# Shaping a nanobody against an AlpA family regulator

A tryptophan on a helix is the most distinctive residue of this site on an AlpA family phage regulatory protein from Burkholderiaceae. It adjoins a patch of aromatic and aliphatic side chains bordered by charged residues. The binder was a nanobody of 123 residues.

Target sequence: MMSNPLRKIPPGANCLTPKEAYTKFSRQKSWLWDRLKSDATFPRPIYLGPRAPVFLEHELDAWLCSFFDQNN

Starting nanobody: EVQLLESGGGLVQPGGSLRLSCAASGFTFSLYFMSWVRQAPGKGPEWVSGIGGRSGNTYYADSVKGRFTISRDNSKNTLYLQMNSLRAEDTAVYYCARLVFGPGPHGGPSYYRGQGTLVTVSS

All structures and outcomes here were computed by a predictive model, and none was confirmed by experiment. Residues are numbered sequentially along each chain, without an antibody numbering scheme, and belong to the binder unless identified as the target's.

In the starting model, CDR3 placed F101 against that tryptophan, target W31, and its hydrophobic neighbours. CDR2 gathered around target E57, while CDR1 lay against target T23 and K24. A script chose the replacements, and each mutant was built on and compared with the baseline, the best design up to that point.

## Aromatic contacts and hydrogen bonds across the loops

The double mutant Y59K, G102Q scored below the baseline. In CDR2, Y59 had rested on target D61 and C65, while G102 in CDR3 had only grazed target R27 and W31. The mutant could not be placed reliably on the target. Losing the flat ring or crowding the glycine position could each have been responsible.

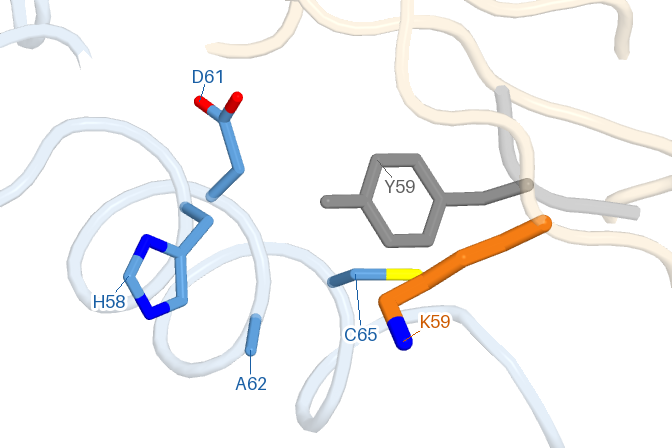
Y59K beside target H58, D61 and C65, with the old side chain in gray, the new one in orange and target residues in blue. Throughout, dashed lines are the polar contacts of just the one model drawn; the text counts only contacts that most of the models share.

Y32E together with F101N also scored below the baseline. Y32 in CDR1 had covered target T23 and K24, and F101 had nestled among target F25, W31, W63, L64 and F67. No dependable complex was predicted. A small polar amide is a poor substitute for a ring in such oily surroundings, although the effect of Y32E could not be separated.

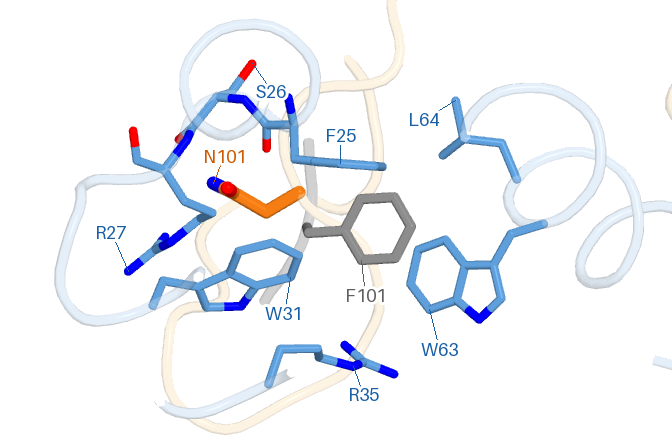
F101N, laid onto the earlier design's pose, among target F25, W31, W63 and L64.

G53S, in CDR2, scored about level with the baseline and was not kept. Serine preserved the backbone hydrogen bond to target E57 and added one from its hydroxyl, while S55 gained contact with target N14. The new bond may only have repaid the cost of stripping water from the polar groups.

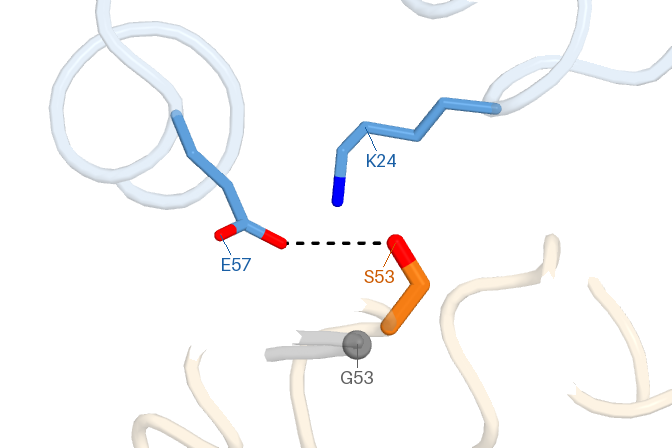
G53S near target K24 and E57.

With R98S, the design scored below the baseline. From the base of CDR3, arginine had formed a hydrogen bond to target S26, and without it the binder's placement became uncertain. Serine was probably too short to span that gap, though arginine may also have supported the loop.

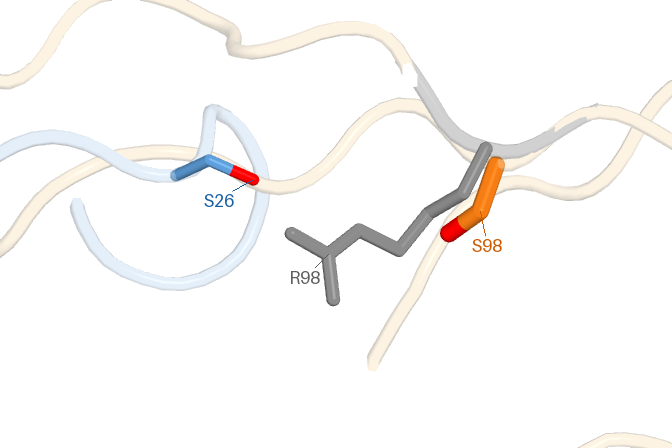
R98S, superimposed on the earlier design's pose, with target S26.

## The rim of the site

N57Y scored above the baseline and was carried forward. This CDR2 asparagine had scarcely reached target H58, whereas tyrosine packed against it. An aromatic ring offers histidine a broad face, which plausibly outweighed the loss of contact between binder H106 and target S38.

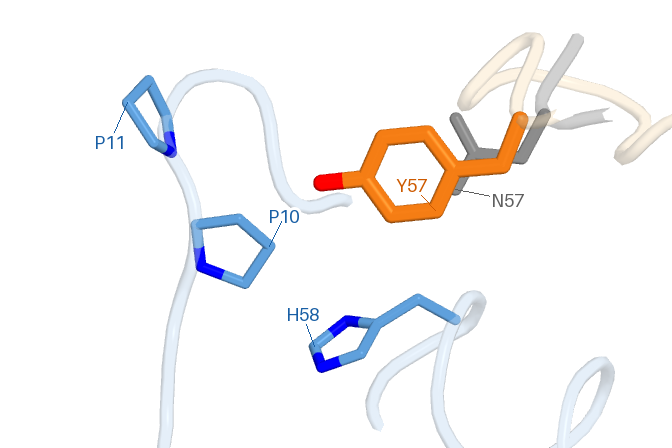
N57Y beside target P10, P11 and H58.

Combining L31D with G104Y gave a mutant that scored below this new baseline. L31 in CDR1 had lain across target E20, T23 and K24, but aspartate merely brushed the lysine. In CDR3, Y104 exchanged a backbone hydrogen bond to target W31 for packing on target D34, R35 and S38, and F101 lost its backbone bond to target F25. Either an acid near target E20 or a displaced CDR3 could explain the decline.

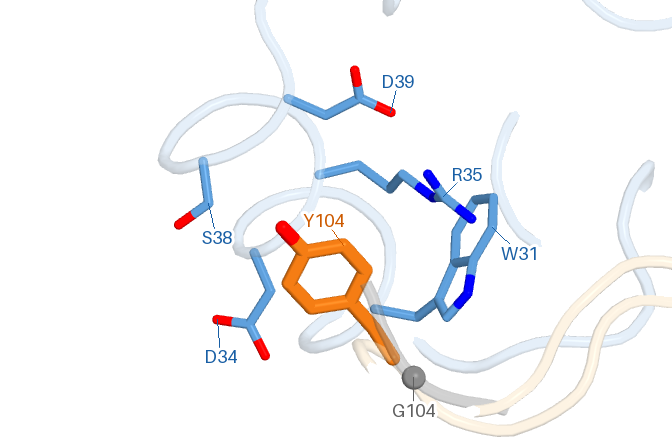
G104Y with target W31, D34, R35 and S38.

The conservative replacement S55T scored below the baseline. Threonine packed against target N14 and E57, but the backbone hydrogen bond that serine had made to that glutamate disappeared. In this version of the binder, the added packing apparently did not compensate.

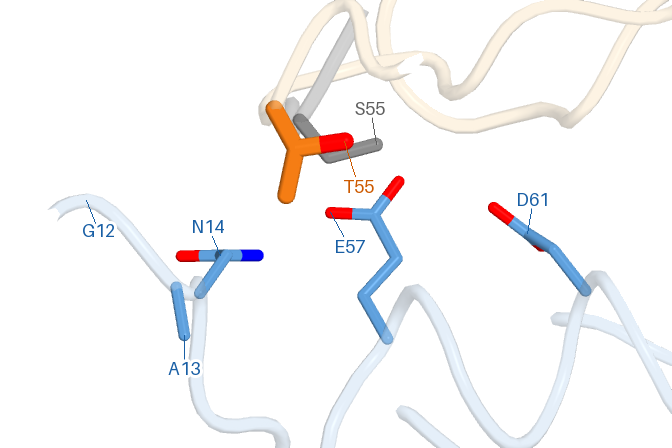
S55T near target N14, E57 and D61.

R54K likewise scored below the baseline. Lysine kept the backbone bond to target E57 and touched target N14, but did not reproduce arginine's salt bridge with target E20. L31 also withdrew from target T23 and K24, and F33 from target L64. Positive charge alone seemed insufficient, perhaps because arginine's reach helped seat the neighbouring CDR1.

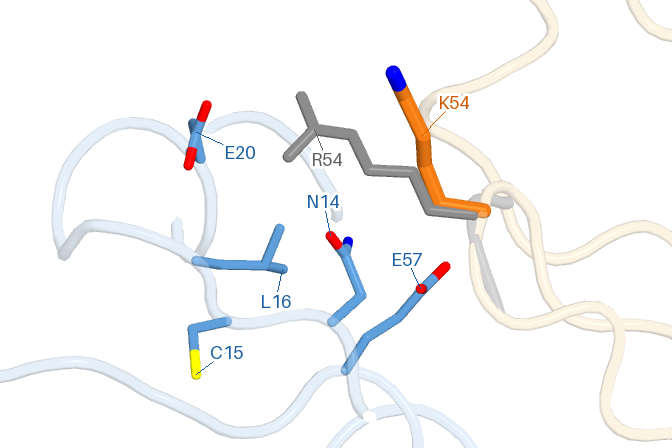
R54K among target N14, C15, E20 and E57.

The single replacement L31N scored below the baseline. Like aspartate before it, asparagine gave up leucine's packing on target E20, T23 and K24 for a glancing contact with the lysine. Since asparagine is neutral, charge repulsion was not needed for a loss here. The position probably favoured a nonpolar group against the carbon-rich parts of those side chains.

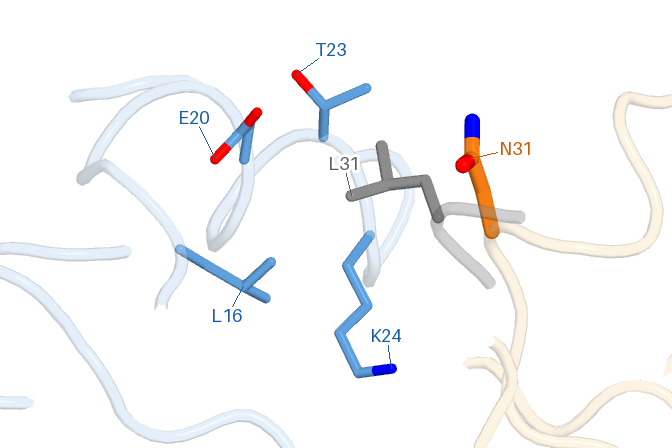
L31N facing target E20, T23 and K24.

The pair G52Y and Y57T scored far below the baseline. G52 had sat at the edge of contact with target E57 and D61, and Y57 had leaned on target H58. The mutant had no reliable docked arrangement. A ring in place of glycine may have crowded CDR2, while threonine removed a ring already shown to help.

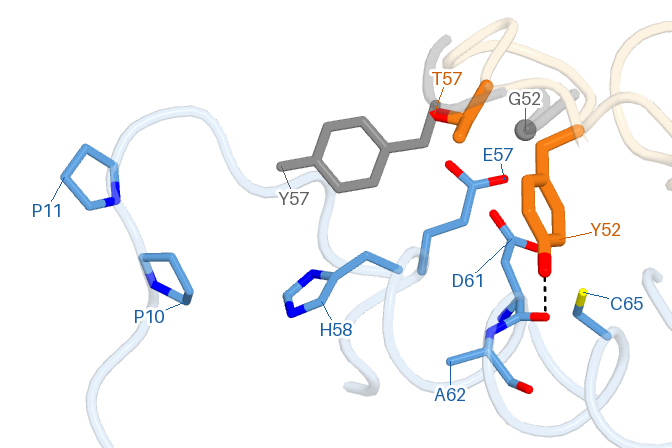
G52Y and Y57T near target E57, H58 and D61.

## CDR3 and the target's helices

L99P with G104D scored above the baseline, and both replacements were retained. Proline maintained leucine's packing on target L64 and F68. D104 lost glycine's backbone bond and hardly touched target W31 and R35, but G102 now bonded to target W31, P105 packed on target R35, and H106 returned to target S38. Proline may have steadied the loop, and aspartate may have suited the nearby arginine, but neither was tested alone.

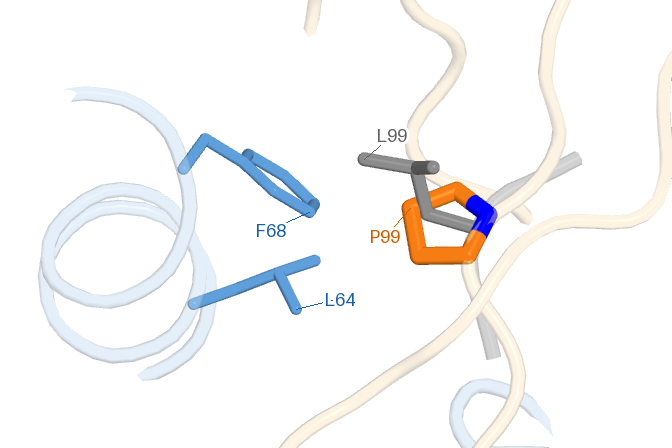
L99P against target L64 and F68.

The reversions Y57N and P99L together scored far below the baseline. Asparagine again made little contact with target H58, leucine still met target L64 and F68, and L31 lost its packing on target E20, T23 and K24. This mutant was simply the starting design plus G104D, so that aspartate could not sustain the gains by itself.

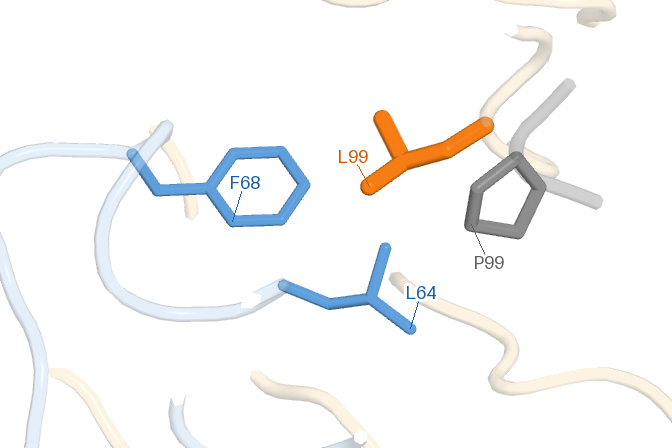
P99L beside target L64 and F68.

When G102W was paired with D104I, the mutant scored far below the baseline. The backbone of G102 had bonded to target R27 and W31, while D104 had made only marginal contact. No trustworthy placement emerged. Bulky hydrophobic side chains may have disrupted a turn that relied on glycine's conformational freedom.

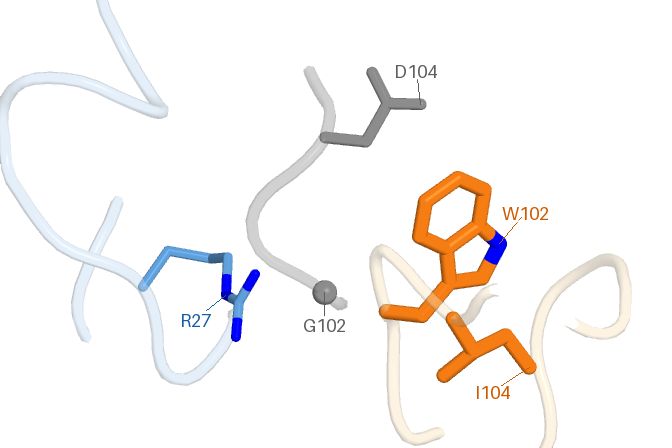
G102W and D104I with target R27.

A mutant carrying P99L and P105G also scored far below the baseline. Position 99 kept its partners, but G105 only skimmed target W31, where proline had packed on target D34 and R35 and made a backbone bond to the latter. F101 lost its backbone bond to target F25 and its packing on target R27. Removing both prolines probably loosened the loop that presented this ring.

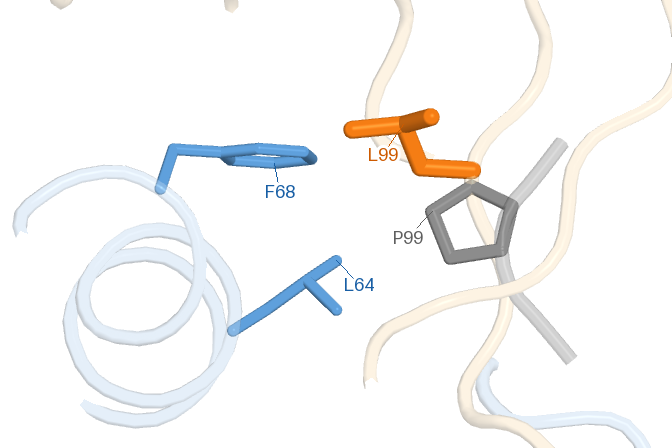
P99L shown with target L64 and F68.

## CDR2 around target E57

G53K combined with G102N scored far below the baseline. Both glycines had made backbone hydrogen bonds, G53 to target E57 and G102 to target R27 and W31. The mutant's position on the target was unresolved. Lysine might seem suited to the acidic surface, but any attraction was apparently outweighed, perhaps by crowding in one or both loops.

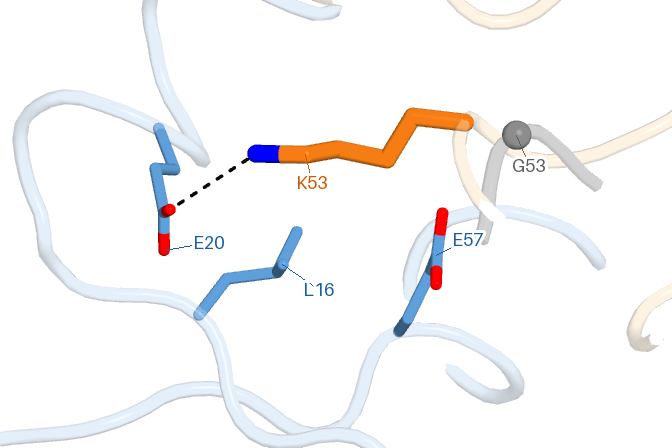
G53K near target L16, E20 and E57.

Introducing G53H and Y111M left the design scoring far below the baseline. Histidine added hydrogen bonds and packing with target K24 and E57, and methionine in CDR3 preserved tyrosine's contact with target F68. However, L31 came away from target E20, T23 and K24. The larger residue at 53 may have made its contacts at the expense of CDR1, though Y111M could also have contributed.

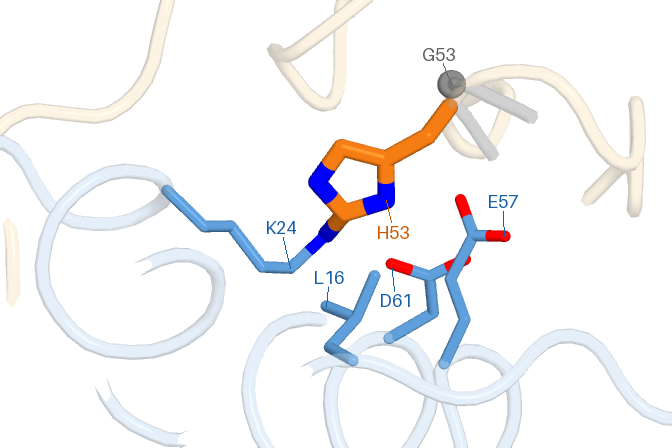
G53H among target L16, K24, E57 and D61.

S55T together with V100Y scored far above the baseline, and both were carried forward. This time threonine packed on target E57 while keeping the backbone bond. In CDR3, valine had packed on target S26, whereas tyrosine only lightly touched target F25 and S26. The backbone bond to target W31 passed from G102 to P103, and R54 gained contact with target N14. The earlier decline with S55T alone suggested that V100Y or the intervening CDR3 replacements mattered, but the contacts did not explain so large a gain.

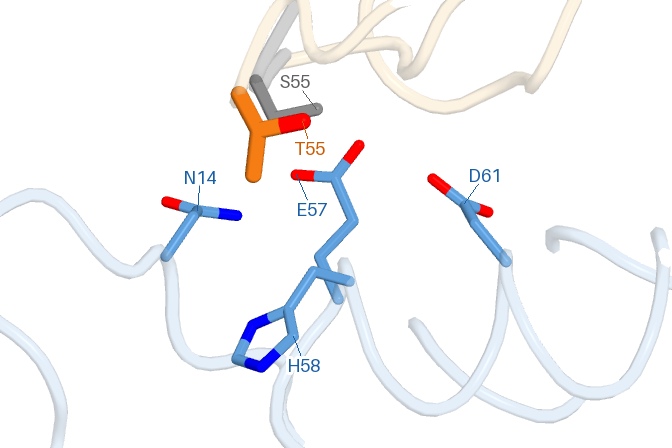
S55T with target N14, E57, H58 and D61.

## The tip and returning strand of CDR3

The mutant Y32F, P105T scored about the same as the baseline and was not adopted. Phenylalanine lost tyrosine's hydrogen bond to the backbone of target T23 but packed on target T23 and K24. Threonine kept proline's contact with target R35, hydrogen-bonded to it and reached target W31, while P103 lost its bond to that tryptophan. These small gains and losses may have cancelled.

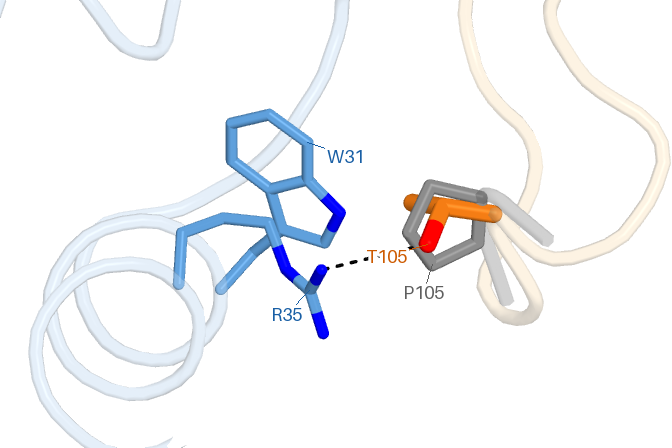
P105T beside target W31 and R35.

P109Q scored far below the baseline. Proline had rested against target L64 and F67, and with glutamine no convincing complex was predicted. A flexible polar residue probably sacrificed both the nonpolar fit and the backbone restraint of the ring.

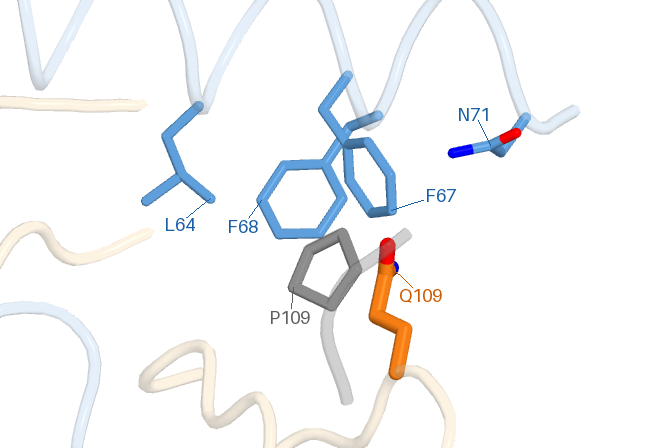
P109Q near target L64, F67, F68 and N71.

## The interface as a whole

The best design carried S55T, N57Y, L99P, V100Y and G104D. It scored far above the starting nanobody, and its interface was predicted with confidence.

Final nanobody: EVQLLESGGGLVQPGGSLRLSCAASGFTFSLYFMSWVRQAPGKGPEWVSGIGGRTGYTYYADSVKGRFTISRDNSKNTLYLQMNSLRAEDTAVYYCARPYFGPDPHGGPSYYRGQGTLVTVSS

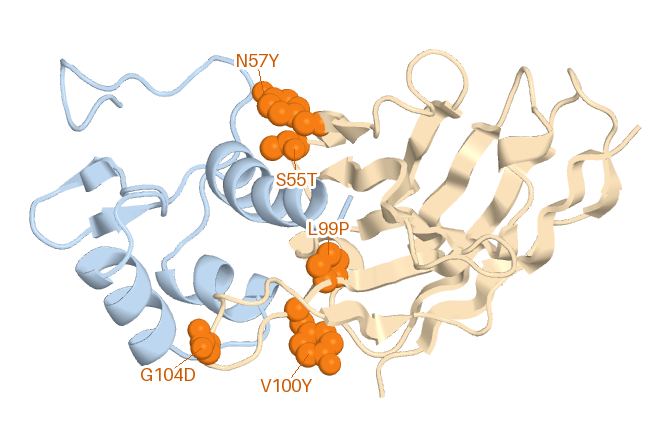
The final complex, with the target in pale blue, the binder in pale orange and side chains that differ from the start as orange spheres.

The predictions favoured a nonpolar centre held by a restrained CDR3. F101 supplied an aromatic ring to target F25, W31, W63, L64 and F67, flanked by prolines at 99 and 109, while F33, W47 and Y111 covered target F68. Around this centre they favoured leucine at 31 against target E20, T23 and K24, tyrosine at 57 against target H58, and arginines at 54 and 98. Small residues at 53 and 55 suited backbone hydrogen bonding to target E57, with threonine at 55 favoured only alongside the altered CDR3.

The changes to avoid, by these predictions, were polar replacements at 31 and 109 and shorter side chains at 54 and 98. Paired replacements also argued, less directly, against removing the rings at 59 and 101, putting glycine at 105, or adding large side chains at 52, 53 and 102. Extra contacts were a poor bargain whenever they came with the loss of L31's packing or of the backbone bonds to target F25 and E57.